The target is a DUF1905 domain-containing protein from Cellulomonas.

Target sequence: MRYSTTILATGGTTTGIPVPEEVLTALGAGGRPKVVVTIGTFVYRTSVGHRGGLALLPLSAERRAASGLAAGDDIEVELELDGPI

Starting nanobody, numbered sequentially along the chain: QVQLVESGGGLVQAGGSLRLSCAASGFTYSPSAMYWYRQAPGKEREWVAAIIPSIGYTRYADSVKGRFTISRDNAKNTVYLQMNSLKPEDTAVYYCNVLAREGRDTYGDYWGQGTQVTVSA

The predicted pose of the binder on its target:
């Protein structure tokens, strides 16, 4: 699944990347799937979380430092279910 | 200095409408998302609606879906909550909430002082 979005502040030193309802439904793995996230050349794994009625991919300060991403950035996200362990 | 100022609350009869406004100012970086919450007496604050204007995305709590509409005026940094078909259960203090970037890795959690909405039977 590929979609365009923006990185949101989620509090303190944390950020999140929205997962629109239509994208979450298309993944077909419930409301909190484990996923592989690709943004350009940056790739990481996480579980979809929820805050303020929004499904969000956590993006830690460490991952922001490694990638150069920040809240307010417009990005294109590729999202895939994280398969077997 | 960051400020959020809510307005538009008041007393209205059941079935009526109100439009709440939240004027946001003093941000270094424009907020990417804005939220409405509400808190009725003796209850926990609950989420009502969210908007991410850059991607045209809105979400609503089930209890208000179809009756409330969140929108934003990009030119004024103002978020609105149009509340139609109001019920006594909608009686609460309504809060505007913004989570915004202040610096590279610093983010603020900002709340307005709230505006009272009272819906009489």
């Amino acid at each position: 699944m590929r979609y365009s979005t923006t990185i949101l502040a989620t509090g303190g030193t944390t950020t999140g990347i929205p997962v629109p309802e239509e994208v979450l439904t298309a993944l077909g793995a419930g409301g909190r799937p484990k996923v592989v996230v690709t943004i350009g050349t940056f790739v990481y794994r996480t579980s979809v979380g929820h805050r303020g009625g929004l499904a969000l991919l956590p993006l830690s300060a460490e991952r922001r430092a490694a990638s150069g991403l920040a809240a307010g950035d417009d990005i294109e996200v590729e999202l895939e279910l994280d398969g077997p362990i | 200095q960051v400020q959020l100022v809510e307005s538009g609350g008041g007393l209205v009869q059941a079935g009526g409408s109100l439009r709440l406004s939240c004027a946001a100012s003093g941000f270094t970086y424009s907020p990417s998302a804005m939220y409405w919450y509400r808190q009725a007496p003796g209850k926990e604050r609950e989420w009502v609606a969210a908007i991410i204007p850059s991607i045209g995305y809105t979400r609503y709590a089930d209890s208000v879906k179809g009756r409330f509409t969140i929108s934003r005026d990009n030119a004024k940094n103002t978020v609105y909550l149009q509340m139609n078909s109001l019920k006594p259960e909608d009686t609460a203090v309504y809060y505007c909430n913004v989570l915004a970037r202040e610096g590279r890795d610093t983010y603020g959690d900002y709340w307005g002082q709230g505006t009272q909405v009272t819906v009489s039977a």

All structures and binding outcomes described here are computed predictions, not measurements.

## Mutant 1: Y107D

Between the Y107D mutant and the starting design, our first reference, the predictions favor neither. In the binder's CDR3, Y107 lies against target A9, G12 through T15, R64 and A71. Aspartate reaches only target G11 and G12 but still hydrogen-bonds to the G12 backbone, suggesting that the ring's broad contact is dispensable. The reference stands.

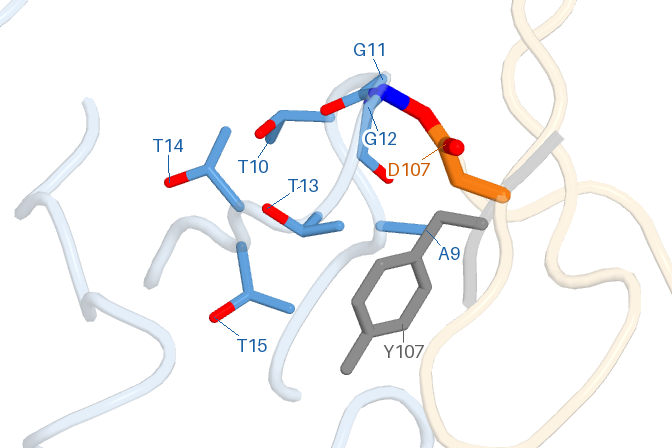
Y107D beside target A9 through T15, with the old side chain gray, the new one orange and target residues blue. In every panel, a dashed line is a polar contact in that particular model; the description keeps to bonds found in a majority of the models.

## Mutant 2: S32L and I52P

The predicted affinity conferred by S32L and I52P falls far below that of the reference. Binder S32, in CDR1, grazes target I7 and L8, while I52, in CDR2, rests on target L8, P18 and L54. The mutant has no reliable placement on the target. Proline may distort CDR2, but the two effects cannot be separated, and both substitutions are dropped.

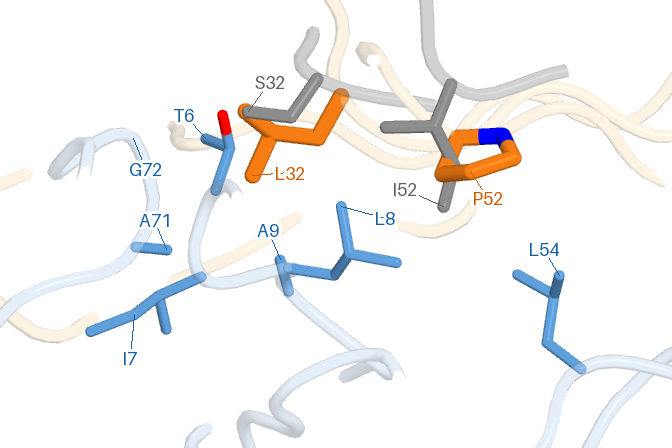
S32L and I52P with target T6 through A9, L54, A71 and G72.

## Mutant 3: I52L and S54P

The predicted consequence of I52L and S54P is greatly weakened binding. Again no dependable complex forms. Leucine is as hydrophobic as isoleucine but branches differently, and may fit target L8, P18 and L54 poorly. Alternatively, proline may strain CDR2 where binder S54 skims target T6 and D74. Neither is kept.

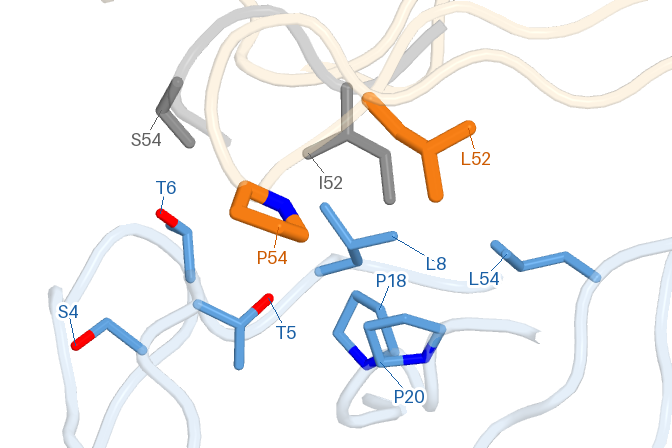
I52L and S54P near target T6, L8, P18 and L54.

## Mutant 4: S32E and P53L

Following S32E and P53L, the complex shows much improved predicted binding. Where serine made only glancing contact, binder E32 packs against target L8, A71 and G72 and hydrogen-bonds to the backbone of A9 and G72. Binder position 53, in CDR2, makes no stable contact before or after, and binder I55 leaves target T5.

Glutamate's reach is a plausible source of the gain, although removing proline could also help by relaxing CDR2. This mutant becomes the reference.

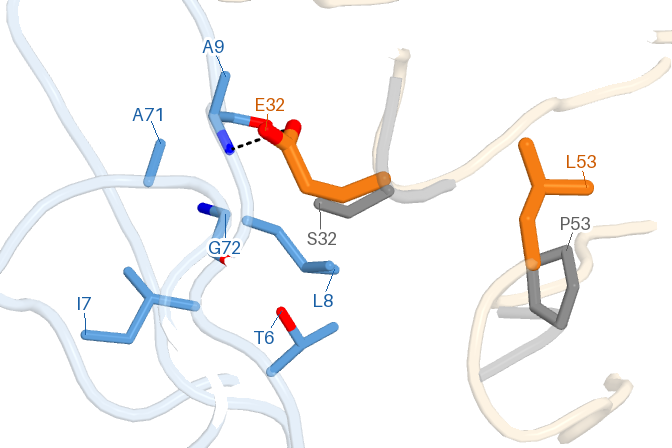
S32E and P53L with target T6 through A9, A71 and G72.

## Mutant 5: A50L and Y57K

A50L and Y57K yield a binder predicted to grip the target far less firmly than the reference. Binder A50 and Y57, both in CDR2, touch target L54, and Y57 also covers target P20 and hydrogen-bonds to the E21 backbone. No credible binding mode emerges for the mutant. Leucine may crowd the space that alanine fits, or lysine may poorly replace the flat ring. Both are discarded.

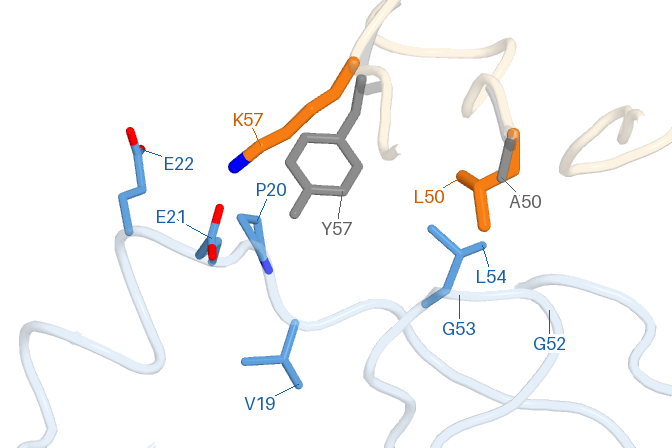
Y57K and A50L, overlaid on the reference pose, near target P20, E21 and L54.

## Mutant 6: S54T

With S54T installed, the binder is predicted to be about equivalent to the reference. Threonine turns a light touch on target T6 into packing and a hydrogen bond, and binder E32 now reaches T6 too. These added contacts bring no evident benefit, so serine stays.

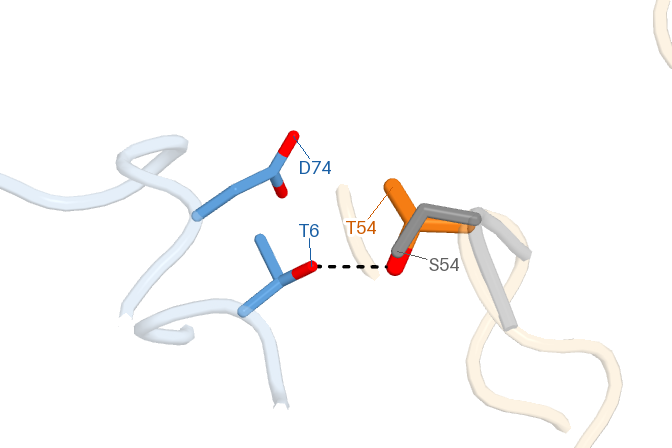
S54T beside target T6 and D74.

## Mutant 7: S54G and Y107L

Of the reference and the mutant carrying S54G and Y107L, the better predicted binder is the reference. Binder G54 makes no lasting contact. L107 stays against target A9 and G12 through T14 but loses T15, R64 and A71, and the salt bridge from binder D105 to target R64 disappears. Since position 107 earlier tolerated aspartate, added CDR2 flexibility from glycine may contribute. Neither substitution is retained.

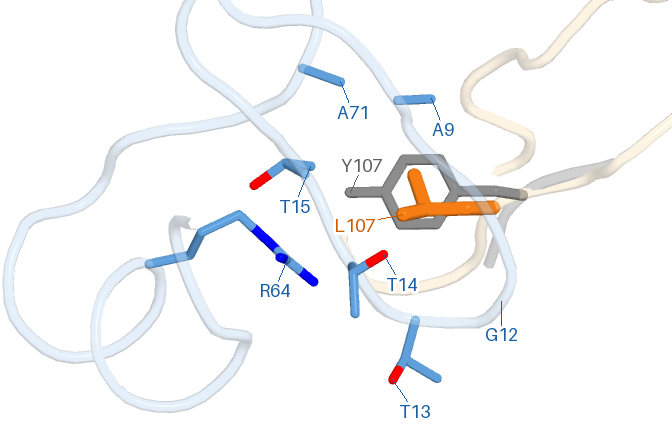
Y107L with target A9, G12 through T15, R64 and A71.

## Mutant 8: D105A and Y107F

The affinity conferred by D105A and Y107F is predicted to roughly equal that of the reference. Binder F107 preserves tyrosine's packing, adds target G11 and forms a backbone hydrogen bond with G12. In the same loop, A105 gives up the salt bridge to target R64 and only brushes G12 and T13. That bridge and the tyrosine hydroxyl appear nonessential. The reference is unchanged.

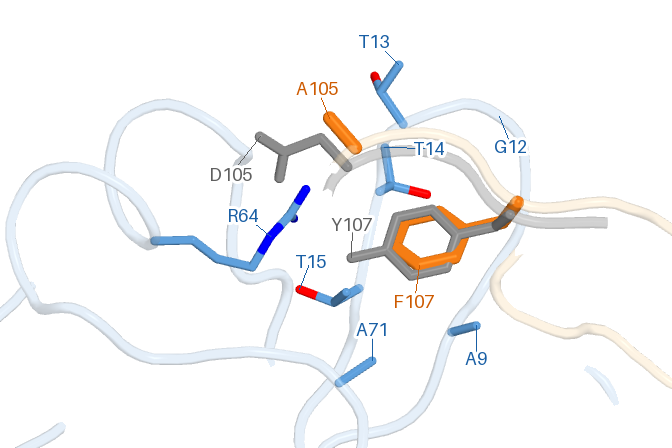
Y107F and D105A near target A9, G12 through T15, R64 and A71.

## Mutant 9: Y107V

For Y107V, the predicted consequence is essentially preserved binding. Valine touches only target A9, G11 and G12, with a backbone hydrogen bond to G12. Binder I52 also loses target L54, and binder L99 loses target A9. Holding the target's loop near G12 may matter more than side-chain bulk. Tyrosine remains for the next mutant.

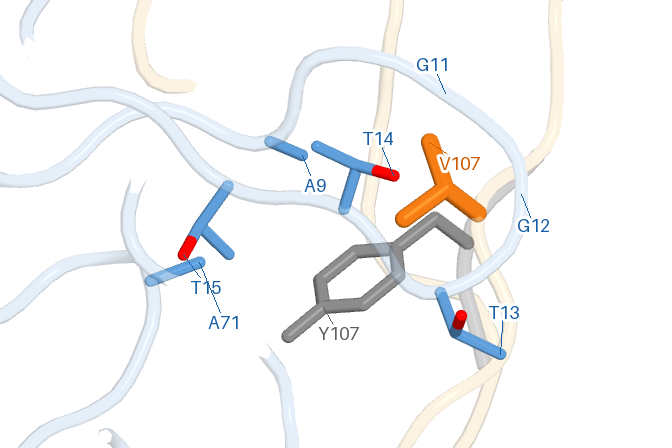
Y107V with target A9, G11 through T15 and A71.

## Mutant 10: L99V and R104P

Following L99V and R104P, both in CDR3, predicted binding improves. Binder V99 keeps leucine's contacts with target A9 and T10 but releases R51, which now forms a salt bridge with binder D109. Binder position 104 has no persistent contact in either form. Elsewhere, binder I52 loses target L54, and Y107 loses target A71.

The shorter valine may make room for the charge pair, and proline may stiffen CDR3, but neither is tested alone. This mutant is the new reference.

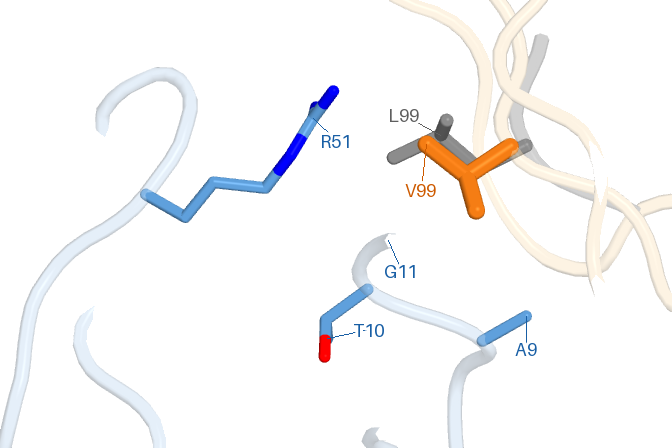
L99V beside target A9, T10, G11 and R51.

## Mutant 11: Y35L and R101K

Y35L and R101K give a binder expected to hold the target much less firmly. Binder Y35, in CDR1, packs against target G52 and L54, whereas leucine only skims R51 and L54. In CDR3, R101 lightly touches target A9, A70 and A71, and lysine retains only A9.

Binder E32 also loses target A71 and its hydrogen bond to A9, while Y107 regains A71 but loses a hydrogen bond to target R64. Removing the ring at position 35 may unsettle the wider interface, though lysine could share responsibility. Both are rejected.

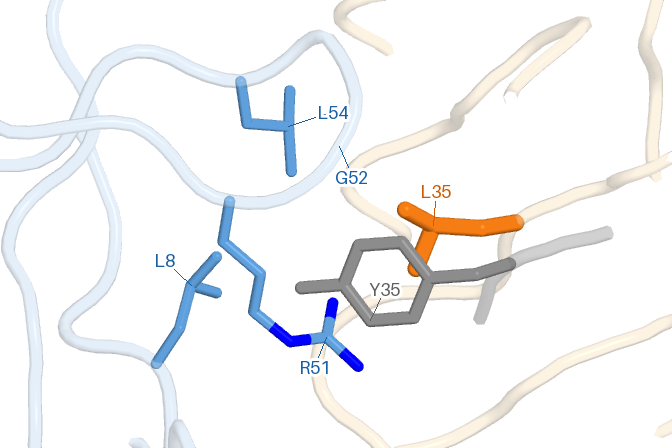
Y35L with target L8, R51, G52 and L54.

## Mutant 12: Y35D and N97D

With Y35D and N97D installed, the binder is predicted to be far inferior, and it finds no convincing position on the target. In the reference, CDR3 residue N97 hydrogen-bonds to target R51. Aspartate could in principle pair with that arginine, but the other new aspartate replaces a ring with a charge beside hydrophobic target L54, which is probably costly. The reference stands.

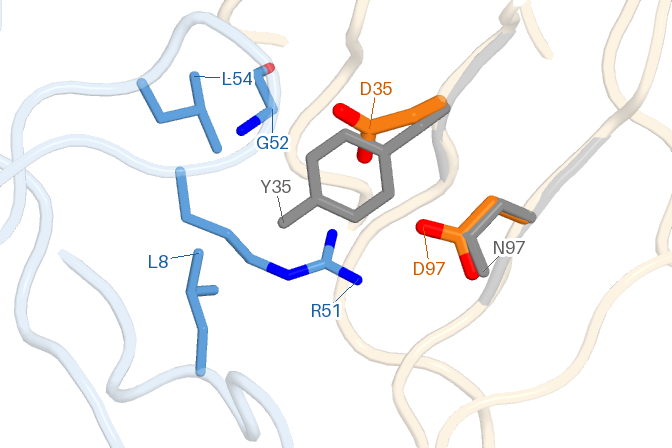
Y35D and N97D, overlaid on the reference pose, with target L8, R51, G52 and L54.

## Mutant 13: E32S and V99E

Between the mutant with E32S and V99E and the reference, the predictions strongly favor the reference. Binder S32 retains only target L8, losing the backbone hydrogen bonds to A9 and G72. Binder E99 shifts from target A9 and T10 to T10 and G11, and takes over the R51 salt bridge from binder D109, so one bridge merely replaces another.

Contacts gained by binder I52 with target L54, and by R101 and Y107 with target A71, do not compensate. The result is consistent with an important role for E32, without isolating it. Both substitutions are dropped.

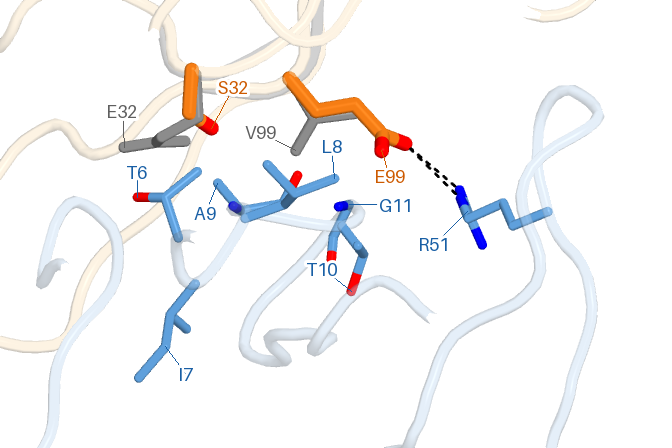
E32S and V99E with target T6 through G11 and R51.

## Mutant 14: Y57G and D109Q

The computed affinity conferred by Y57G and D109Q trails the reference by a wide margin. Binder G57 loses tyrosine's hold on target P20, E21 and L54. Q109 still hydrogen-bonds to target R51, but a neutral amide cannot form a salt bridge. Either loss could matter, and neither substitution is carried forward.

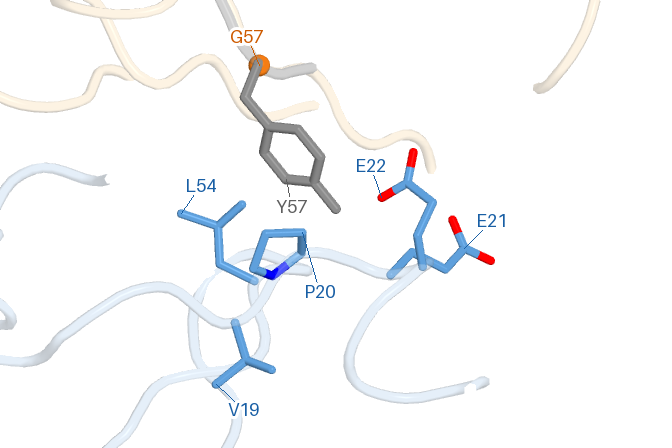
Y57G near target V19 through E22 and L54.

## Mutant 15: I52E

I52E has the predicted consequence of severely weakened binding. Binder I52 rests on target L8 and P18, and with glutamate no trustworthy complex is obtained. This single substitution shows that the position matters, probably because a nonpolar patch cannot repay the cost of stripping water from a carboxylate. Isoleucine stays.

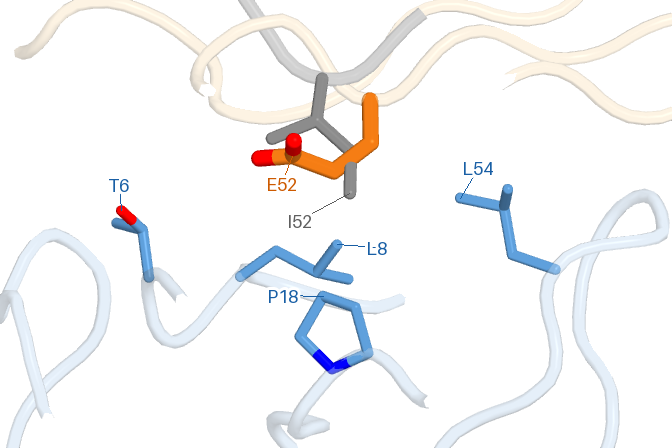
I52E with target T6, L8, P18 and L54.

## Mutant 16: Y107H

Following Y107H, the complex shows improved predicted binding. Histidine gives up tyrosine's contacts with target T15 and R64 and packs along A9 and G11 through T14. It hydrogen-bonds to the backbone of target G11 and T14, while its own backbone pairs with G12. A compact polar ring seems to suit this glycine-rich loop, adding backbone bonds beyond the G12 bond available to aspartate, phenylalanine and valine. The substitution is kept.

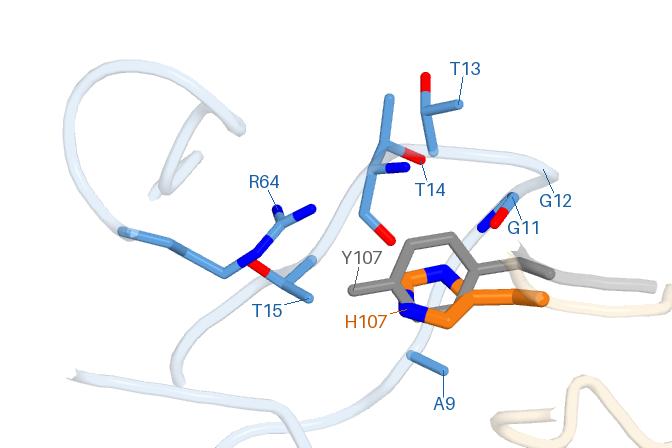
Y107H beside target A9, G11 through T15 and R64.

## The resulting design

The best design carries S32E, P53L, L99V, R104P and Y107H. It is predicted to bind far better than the starting nanobody, with a confidently modelled interface.

Final sequence: QVQLVESGGGLVQAGGSLRLSCAASGFTYSPEAMYWYRQAPGKEREWVAAIILSIGYTRYADSVKGRFTISRDNAKNTVYLQMNSLKPEDTAVYYCNVVAREGPDTHGDYWGQGTQVTVSA

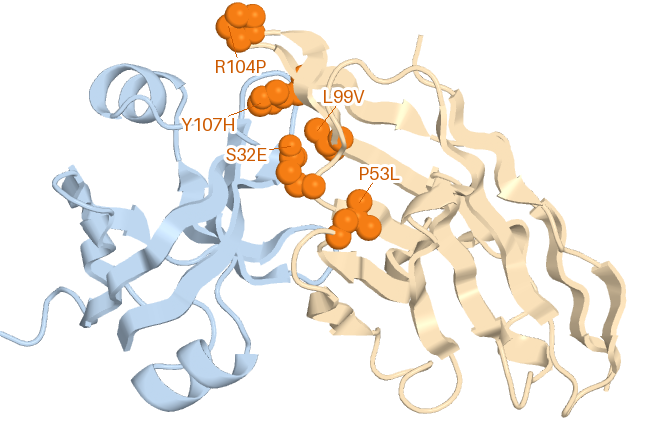
The final complex, with the target pale blue, the binder pale orange and side chains that differ from the start as orange spheres.

## What the target wants

The predictions favor nonpolar cover for target L8, P18, P20 and L54, supplied by small binder residues at A33 and A50, isoleucine at 52, and aromatic rings at Y35 and Y57. Binder W47 and R59, never varied, bond to the backbone of target G52 and G53, and R59 also pairs with target E21.

Around this core, the favored design engages exposed target backbone, using binder E32 for A9 and G72 and binder H107 for the G11 to T14 loop. Compact binder V99 accompanies a salt bridge between binder D109 and target R51. Added contact with target T6 brings no predicted gain, and the bridge to target R64 appears dispensable.

The clearest thing to avoid is a negative charge at binder position 52. On the less direct evidence of paired substitutions, the predictions also disfavor removing the rings at 35 or 57, enlarging A50, shortening E32, and placing proline at 52 or 54.